Client: What is the target, and where does the binder sit on it?

Consultant: It is an ISAs1 family transposase from Gammaproteobacteria, or perhaps one domain of it. Transposases are enzymes that move segments of DNA. The modelled site is mostly helical and largely nonpolar, with several aromatic residues, a few charged ones and some loop at its edge. The binder is a small helical protein of 87 residues.

Client: Here are the two sequences I have.
Target: MELKKLMEHISIIPDYRQAWKVEHKLSDILLLTICAVIPGAEGWEDIEDFGETHLDFLKQYGDFENGIPVHDTIARVVSCISPAKFHECFINWMRDCHS
Starting binder: MLEELKERLRENWKELGEPGMGEDMLEEAEKYLKDSELMIEVLERMAEVGERAVRLAKNPEMKNLAILVMAAFGAAEISEAAEKLKQ

Predicted complex (target, then binder):
Amino acid sequence: MELKKLMEHISIIPDYRQAWKVEHKLSDILLLTICAVIPGAEGWEDIEDFGETHLDFLKQYGDFENGIPVHDTIARVVSCISPAKFHECFINWMRDCHS
Amino acid sequence: MLEELKERLRENWKELGEPGMGEDMLEEAEKYLKDSELMIEVLERMAEVGERAVRLAKNPEMKNLAILVMAAFGAAEISEAAEKLKQ
């Protein structure tokens, strides 16, 4: 999986939060969570720990100048994302780019 | 081998409670990935991540995240592979 391509997809997802109020963009939080779960993170604290351990790697692909979000923030933000809406964005993106 | 991989993916999505998303994902893969060897490679990686997502989803608190990870990984893999075929 090429992470640049992953970021292109997840950056399409609208962030329900006000951009000026957040320390971490939705796309950066999704990057962190996806990268952590693939090798085996099993909980929100595991995802936060992954971020702390792999910060330099994550900085190559996302904006983590404010460090890693705490696990409660990760859980709250992720729980508000509709998987159906996310999937719909993917389908539309594929049709626009690969007709 | 290819049909076996498709069935593994269908089972993963069914266990995540989103069989419709699974069928949509396979439909997109079949539409854009017209190379059997590339399709097998993509579906193998998706199936492996899907089995991890299913294990994660046994914790109900993590089910929504598991679905998102599976969808995002699949989207990135299919899109990357489709671009390679254009070259």

Consultant: Bear in mind that every structure and every outcome we discuss is computed; no experiment has checked any of it.

Client: The first step is L to M at position 68, in the binder's helix 4. L68 lies against the target's I81, P83 and F86. Does this mutation disrupt the binder's predicted association with the target?

Consultant: No, the predicted association is essentially unaffected, so the starting design stays the best design so far. M68 touches L30 and F86 instead, giving up I81 and P83. Both side chains are nonpolar and similar in size, which probably explains the even result.

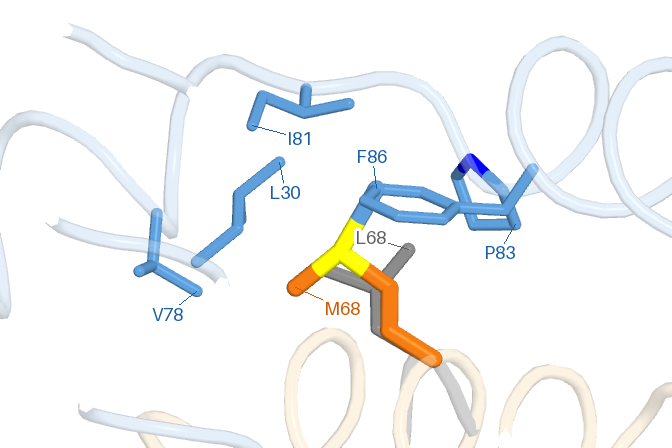
Binder position 68 with L to M, old side chain gray, new one orange, and target residues L30, V78, I81, P83 and F86 in blue. Throughout, dashed lines are the polar contacts of just the one model drawn; a bond that most other predictions lack is treated as absent in the text.

Client: Next is F to P at position 73, also in helix 4, where F73 covers the target's M1 and I38. Is complex formation favoured or disfavoured by it?

Consultant: Strongly disfavoured, by prediction, so F73 stays. The binder shifts on the target, and P73 ends up near L6, I10, C89, F90 and W93. It has plenty of nonpolar neighbours, so lack of contact is not the problem; more likely, proline fits poorly in the middle of a helix.

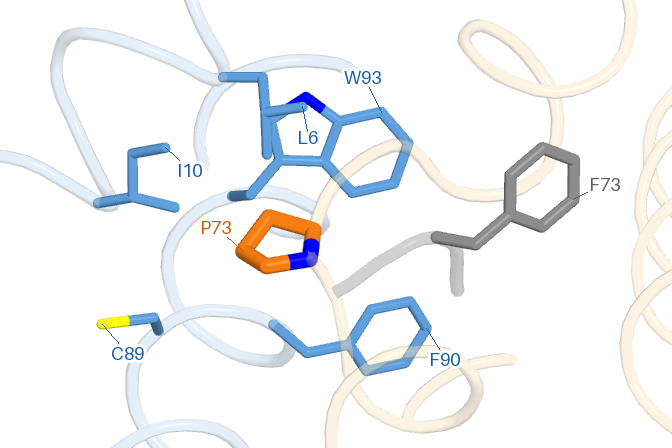
F to P at position 73, with the old binder laid onto the new pose and target residues L6, I10, C89, F90 and W93.

Client: The next step combines three mutations: E to K at position 28 in helix 2, and E to R at 61 and L to K at 65 in helix 4. E28 touches the target's F90 and I91, E61 only grazes W44, and L65 sits against V37, W44 and V78. What do they do to the binder's affinity?

Consultant: They lower the predicted affinity by a wide margin, and the set is dropped. The model finds no placement it can trust, so there are no new contacts to read. Putting a charged lysine among V37, W44 and V78 is a plausible cause, but the three changes can't be separated.

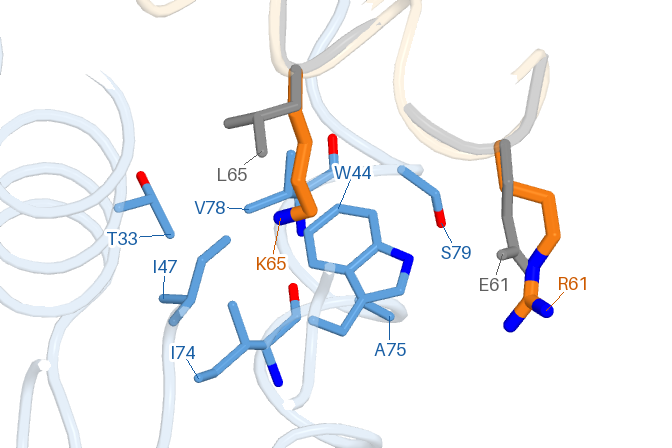
L to K at position 65 and E to R at 61, laid onto the earlier design's pose, with target residues T33, W44, I47, I74, A75, V78 and S79.

Client: Suppose A to L at position 76 were introduced. A76, in helix 4, touches the target's M1 and L6. What would happen to binding?

Consultant: It would likely improve, and this variant becomes the best design so far. The binder shifts, and L76 now meets I38. In helix 2, D24 trades H87 for I91, M25 trades F90 for M94, and E28 loses I91. The larger nonpolar side chain probably helps, though the shift makes the gain hard to trace to one contact.

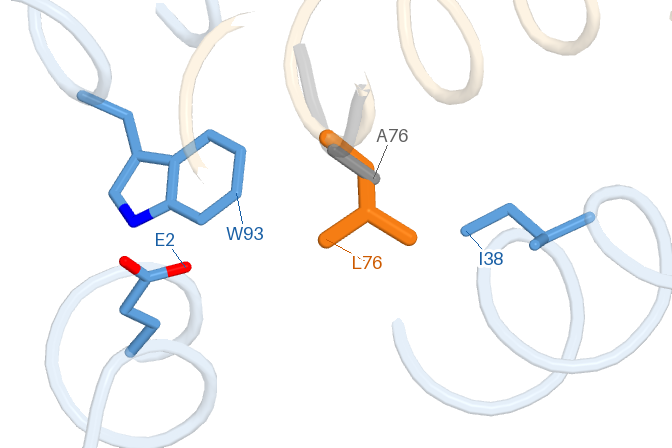
A to L at position 76, with the old binder laid onto the new pose and target residues E2, I38 and W93.

Client: Now A to S at position 71, in helix 4, where A71 rests on the target's F90. True or false: this variant is predicted to bind less tightly than the best design so far does?

Consultant: False; predicted binding is roughly equal, and A71 is kept. S71 forms a hydrogen bond with H87 but leaves F90. Nearby, M21 gains P83 and A84, while L68 loses I34. A polar contact gained for a nonpolar one lost may simply balance out.

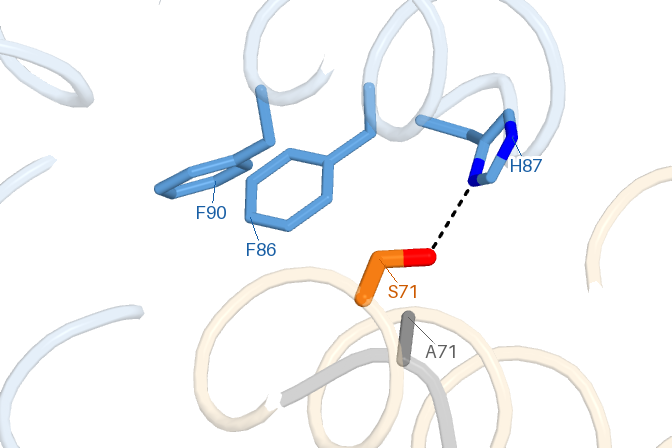
A to S at position 71, with target residues F86, H87 and F90.

Client: Could you say whether, after M to F at position 25, the binder attaches better than before? M25 is in helix 2, against the target's I91 and M94.

Consultant: Yes, it is predicted to attach better, and F25 is carried forward. F25 touches the same two residues, I91 and M94. Its aromatic ring probably suits this nonpolar spot. The binder's E83 also no longer sits close to the target's E2, a pairing of like charges that may have cost something.

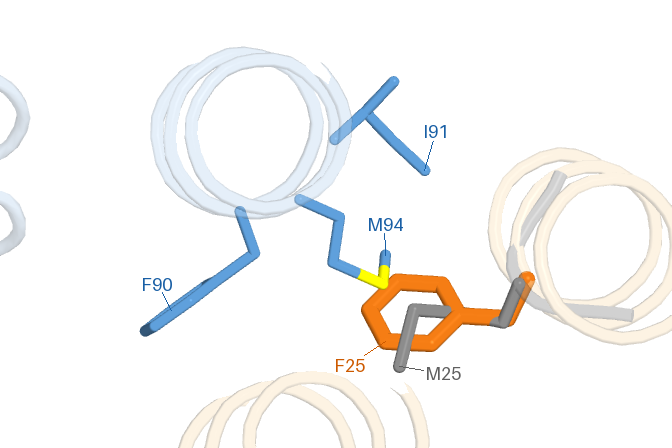
M to F at position 25, with target residues F90, I91 and M94.

Client: The next step joins M to H at position 21 in helix 2 with A to Y at 75 and K to H at 86 in helix 4. M21 lies on the target's H87, A75 on F90, W93 and M94, and K86 hardly reaches C97 and H98. Is predicted association disrupted?

Consultant: No, it is about the same, so none of the three is adopted. H21 gains a hydrogen bond to H87, but D24 loses its own to that residue. Y75 takes up I91 and leaves W93, and H86 has no steady contact. The exchange at H87 may be part of why the prediction hardly moves.

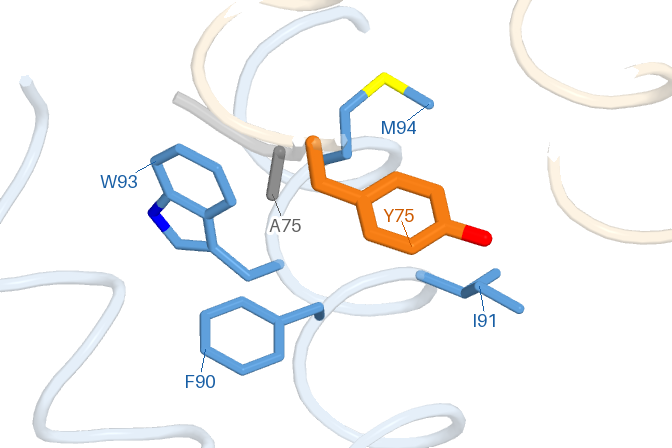
A to Y at position 75, with target residues F90, I91, W93 and M94.

Client: Another set in helix 4: A to L at position 71, S to N at 79 and K to H at 86. A71 touches the target's F90, S79 touches H98, and K86 again only grazes C97 and H98. Is complex formation favoured or disfavoured?

Consultant: Neither; the prediction is nearly unchanged and the set is not kept. L71 reaches F86 and H87 as well as F90. N79 touches M94 and C97 and hydrogen-bonds to H98, while H86 again finds nothing steady. Those extra contacts bring no predicted gain, and the model doesn't show why.

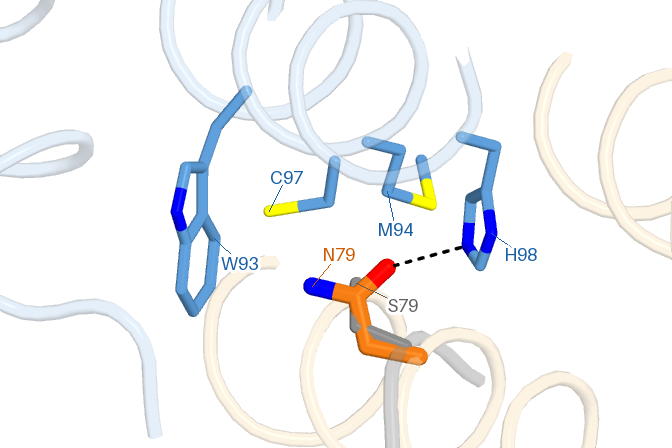
S to N at position 79, with target residues W93, M94, C97 and H98.

Client: Now Y to M at position 32 in helix 2, A to L at 53 in helix 3 and L to A at 65 in helix 4. Y32 touches the target's H98, A53 has no steady contact, and L65 meets G43, W44 and I47. What does this do to affinity?

Consultant: It raises the predicted affinity by a large margin, and all three are carried forward. M32 now meets M94 and C97, L53 just reaches V37, and A65 keeps only W44. Elsewhere F25 gains F90, and R52 swaps a salt bridge with E42 for hydrogen bonds to the backbone of V37 and I38. The flexible, nonpolar M32 beside M94 may contribute, but nothing here isolates one mutation.

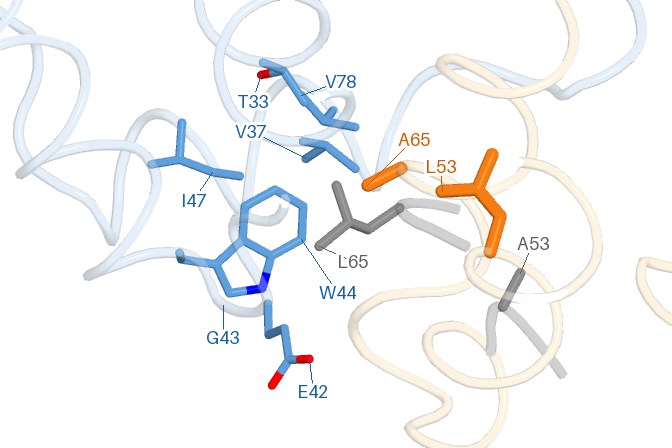
L to A at position 65 and A to L at 53, with target residues T33, V37, E42, G43, W44, I47 and V78.

Client: Suppose L to E at position 68, A to S at 72 and E to R at 80 were introduced, all in helix 4. L68 now touches the target's L30, T33, I34, F86 and F90, A72 touches I34 and F90, and E80 only grazes M1. What would happen to binding?

Consultant: It would probably weaken, and greatly, so the set is left out. E68 keeps only F86, S72 keeps only I34, and R80 just reaches E2. A charge at 68, within a mostly nonpolar patch, is the likeliest culprit, but the three came together.

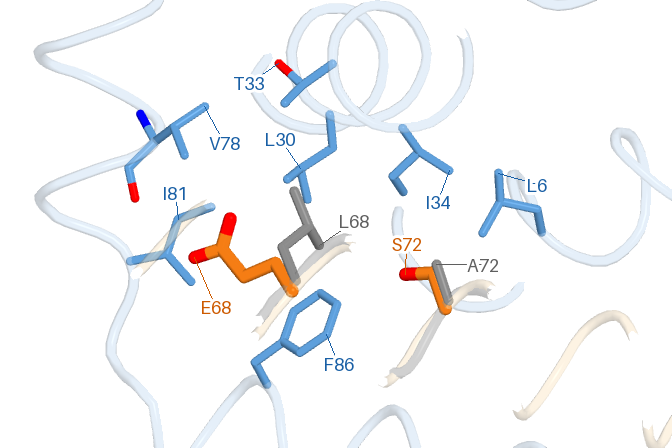
L to E at position 68 and A to S at 72, with target residues L6, L30, T33, I34, V78, I81 and F86.

Client: Next, R to E at position 52 in helix 3, where the R52 side chain hydrogen-bonds to the backbone of the target's V37 and I38. True or false: the variant is predicted to bind less tightly?

Consultant: False; predicted binding is roughly equal, and R52 stays. E52 has no steady target contact, and F25 loses M94. Even reversing the charge makes little difference, which suggests that those hydrogen bonds add little to the prediction.

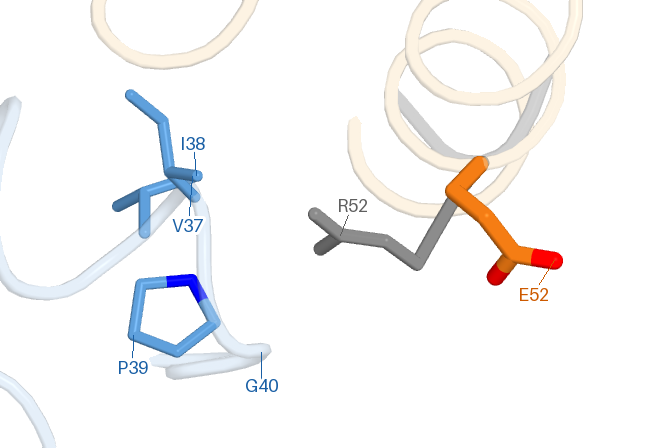
R to E at position 52, with target residues V37, I38, P39 and G40.

Client: Then A to G at position 65, V to L at 69 and A to K at 72, all in helix 4. A65 touches the target's W44, V69 touches I34, V37 and I38, and A72 touches I34 and F90. Does the binder attach better than before?

Consultant: No, it is predicted to attach far less well, and the set is dropped. The model gives no dependable placement, so new contacts can't be described. A charged lysine facing I34 and F90 is a reasonable suspect, though the other two changes can't be cleared.

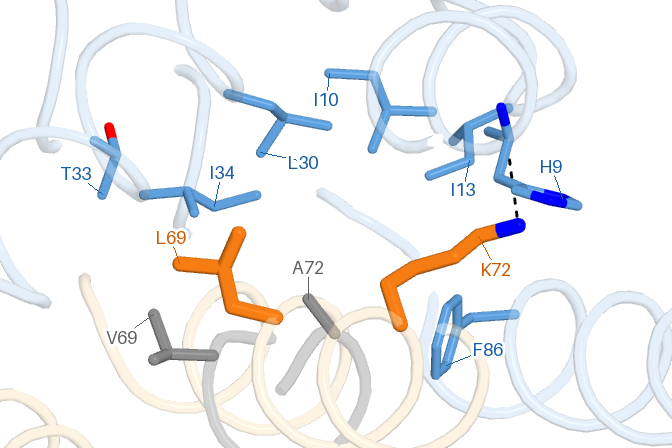
A to K at position 72 and V to L at 69, with target residues H9, I10, I13, L30, T33, I34 and F86.

Client: I to V at position 67, in helix 4: I67 leans on the target's P83. Does that disrupt the predicted association?

Consultant: No, it is essentially unaffected, and I67 is retained. V67 only lightly meets P83 and F86, and N64 loses P83. Valine is slightly smaller but just as nonpolar, so a small effect is unsurprising.

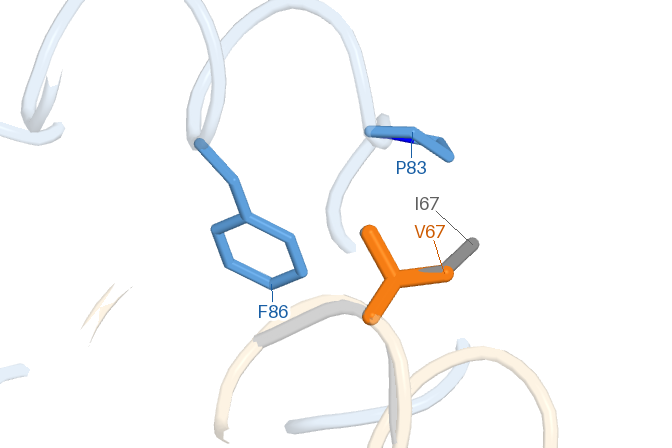
I to V at position 67, with target residues P83 and F86.

Client: Next, G to E at position 20 in helix 2, with E to P at 61 and A to K at 75 in helix 4. G20 hardly reaches the target's H87, E61 grazes W44 and S79, and A75 sits against F90, W93 and M94. Favoured or disfavoured?

Consultant: Strongly disfavoured, by prediction, and the set is rejected. Again no trustworthy placement emerges. Proline within a helix and a charge facing F90, W93 and M94 are both plausible causes, and the step can't tell them apart.

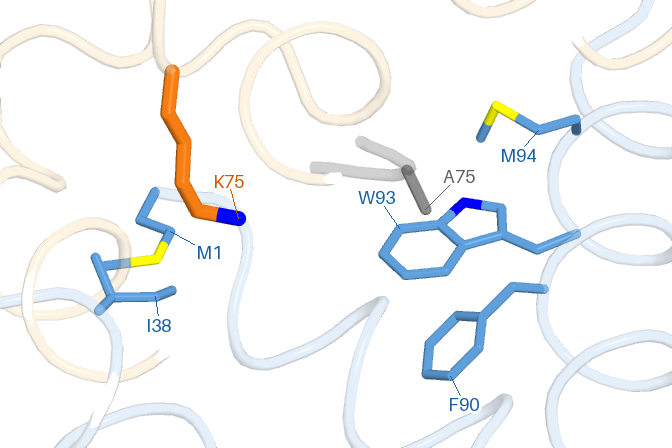
A to K at position 75, laid onto the earlier design's pose, with target residues M1, I38, F90, W93 and M94.

Client: What does E to L at position 18 do to affinity? E18 is in a loop and only brushes the target's P83.

Consultant: Nothing meaningful; predicted affinity holds steady, and E18 stays. L18 makes fuller contact with P83, but F25 loses F90 and N64 loses P83. The nonpolar gain is probably offset by those losses.

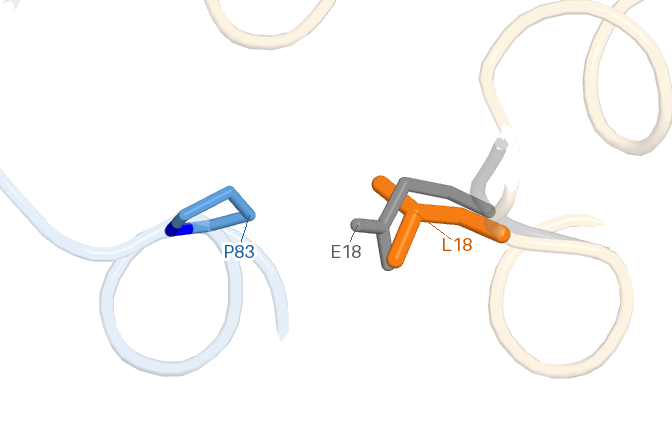
E to L at position 18, with target residue P83.

Client: Suppose A to V at position 71 were introduced, where A71 touches the target's F90. What would happen to binding?

Consultant: It would probably weaken, by a large margin, so A71 remains. V71 touches F86, H87 and F90, yet F25 loses F90, M32 loses C97 and L68 loses L30. Size alone doesn't explain it, since the larger leucine held steady here alongside two other mutations. The contacts leave the cause open.

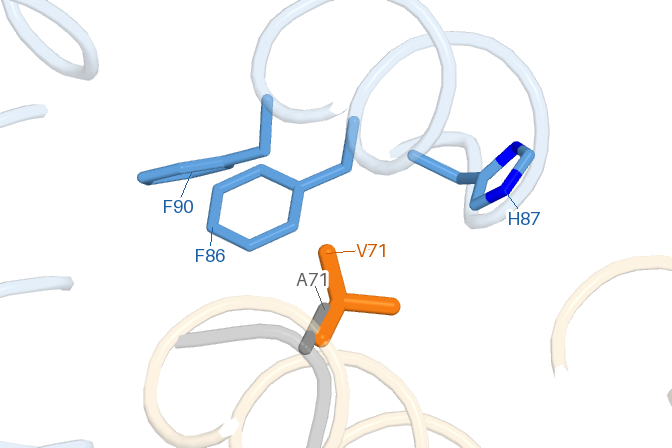
A to V at position 71, with target residues F86, H87 and F90.

Client: And L to I at position 56, in helix 3, where L56 touches the target's E42. True or false: the variant is predicted to bind less tightly?

Consultant: False; predicted binding is roughly equal, and L56 stays. I56 still touches E42, though E83 loses its salt bridge with K5. Leucine and isoleucine are equally nonpolar and the same size, which fits the small effect.

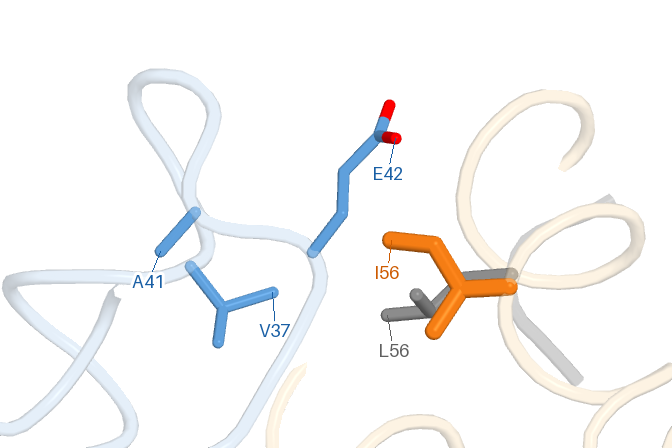
L to I at position 56, with target residues V37, A41 and E42.

Client: So which design comes out on top?

Consultant: The one carrying L76, F25, M32, L53 and A65, predicted to be far better than the start.
Final binder: MLEELKERLRENWKELGEPGMGEDFLEEAEKMLKDSELMIEVLERMAEVGERLVRLAKNPEMKNAAILVMAAFGALEISEAAEKLKQ

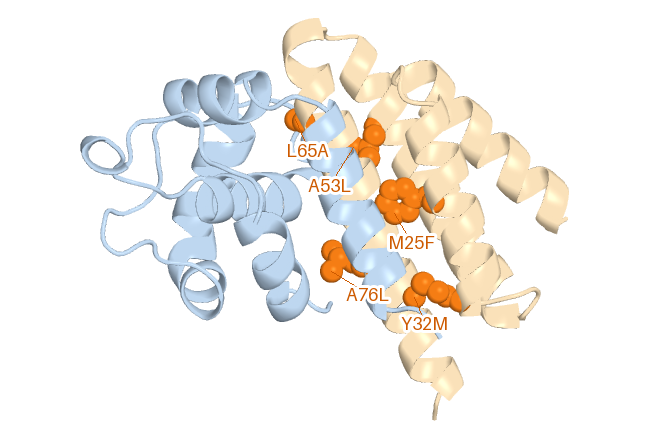
The whole final complex, target pale blue and binder pale orange, with side chains that differ from the start as orange spheres.

Client: What does this target want from a binder?

Consultant: The predictions favor a nonpolar face on helix 4. L68, V69, A72, F73, A75 and L76 cover a target surface that includes I34, I38, F90 and W93. Leucine at 76 helps on its own, and 68 accepts L or M. Charges at 65, 68, 72 and 75 appear only in sets that fare far worse, so avoiding them is sensible but not proven position by position.

On helix 2, the predictions favor nonpolar side chains facing F90, I91 and M94: F25 helps on its own, while M32 arrives in a successful set with L53 and A65. Nearby, D24 hydrogen-bonds to H87 and E28 pairs with R95, so keeping both acids looks prudent, though neither was tested alone.

Position 71 is delicate: A or S serves, V alone is costly, and L is tolerated in company. Positions 18, 52, 56 and 67 tolerate the single changes tried, so they offer little leverage. Finally, keep proline out of helix 4: it is clearly unfavourable at 73 and suspect at 61.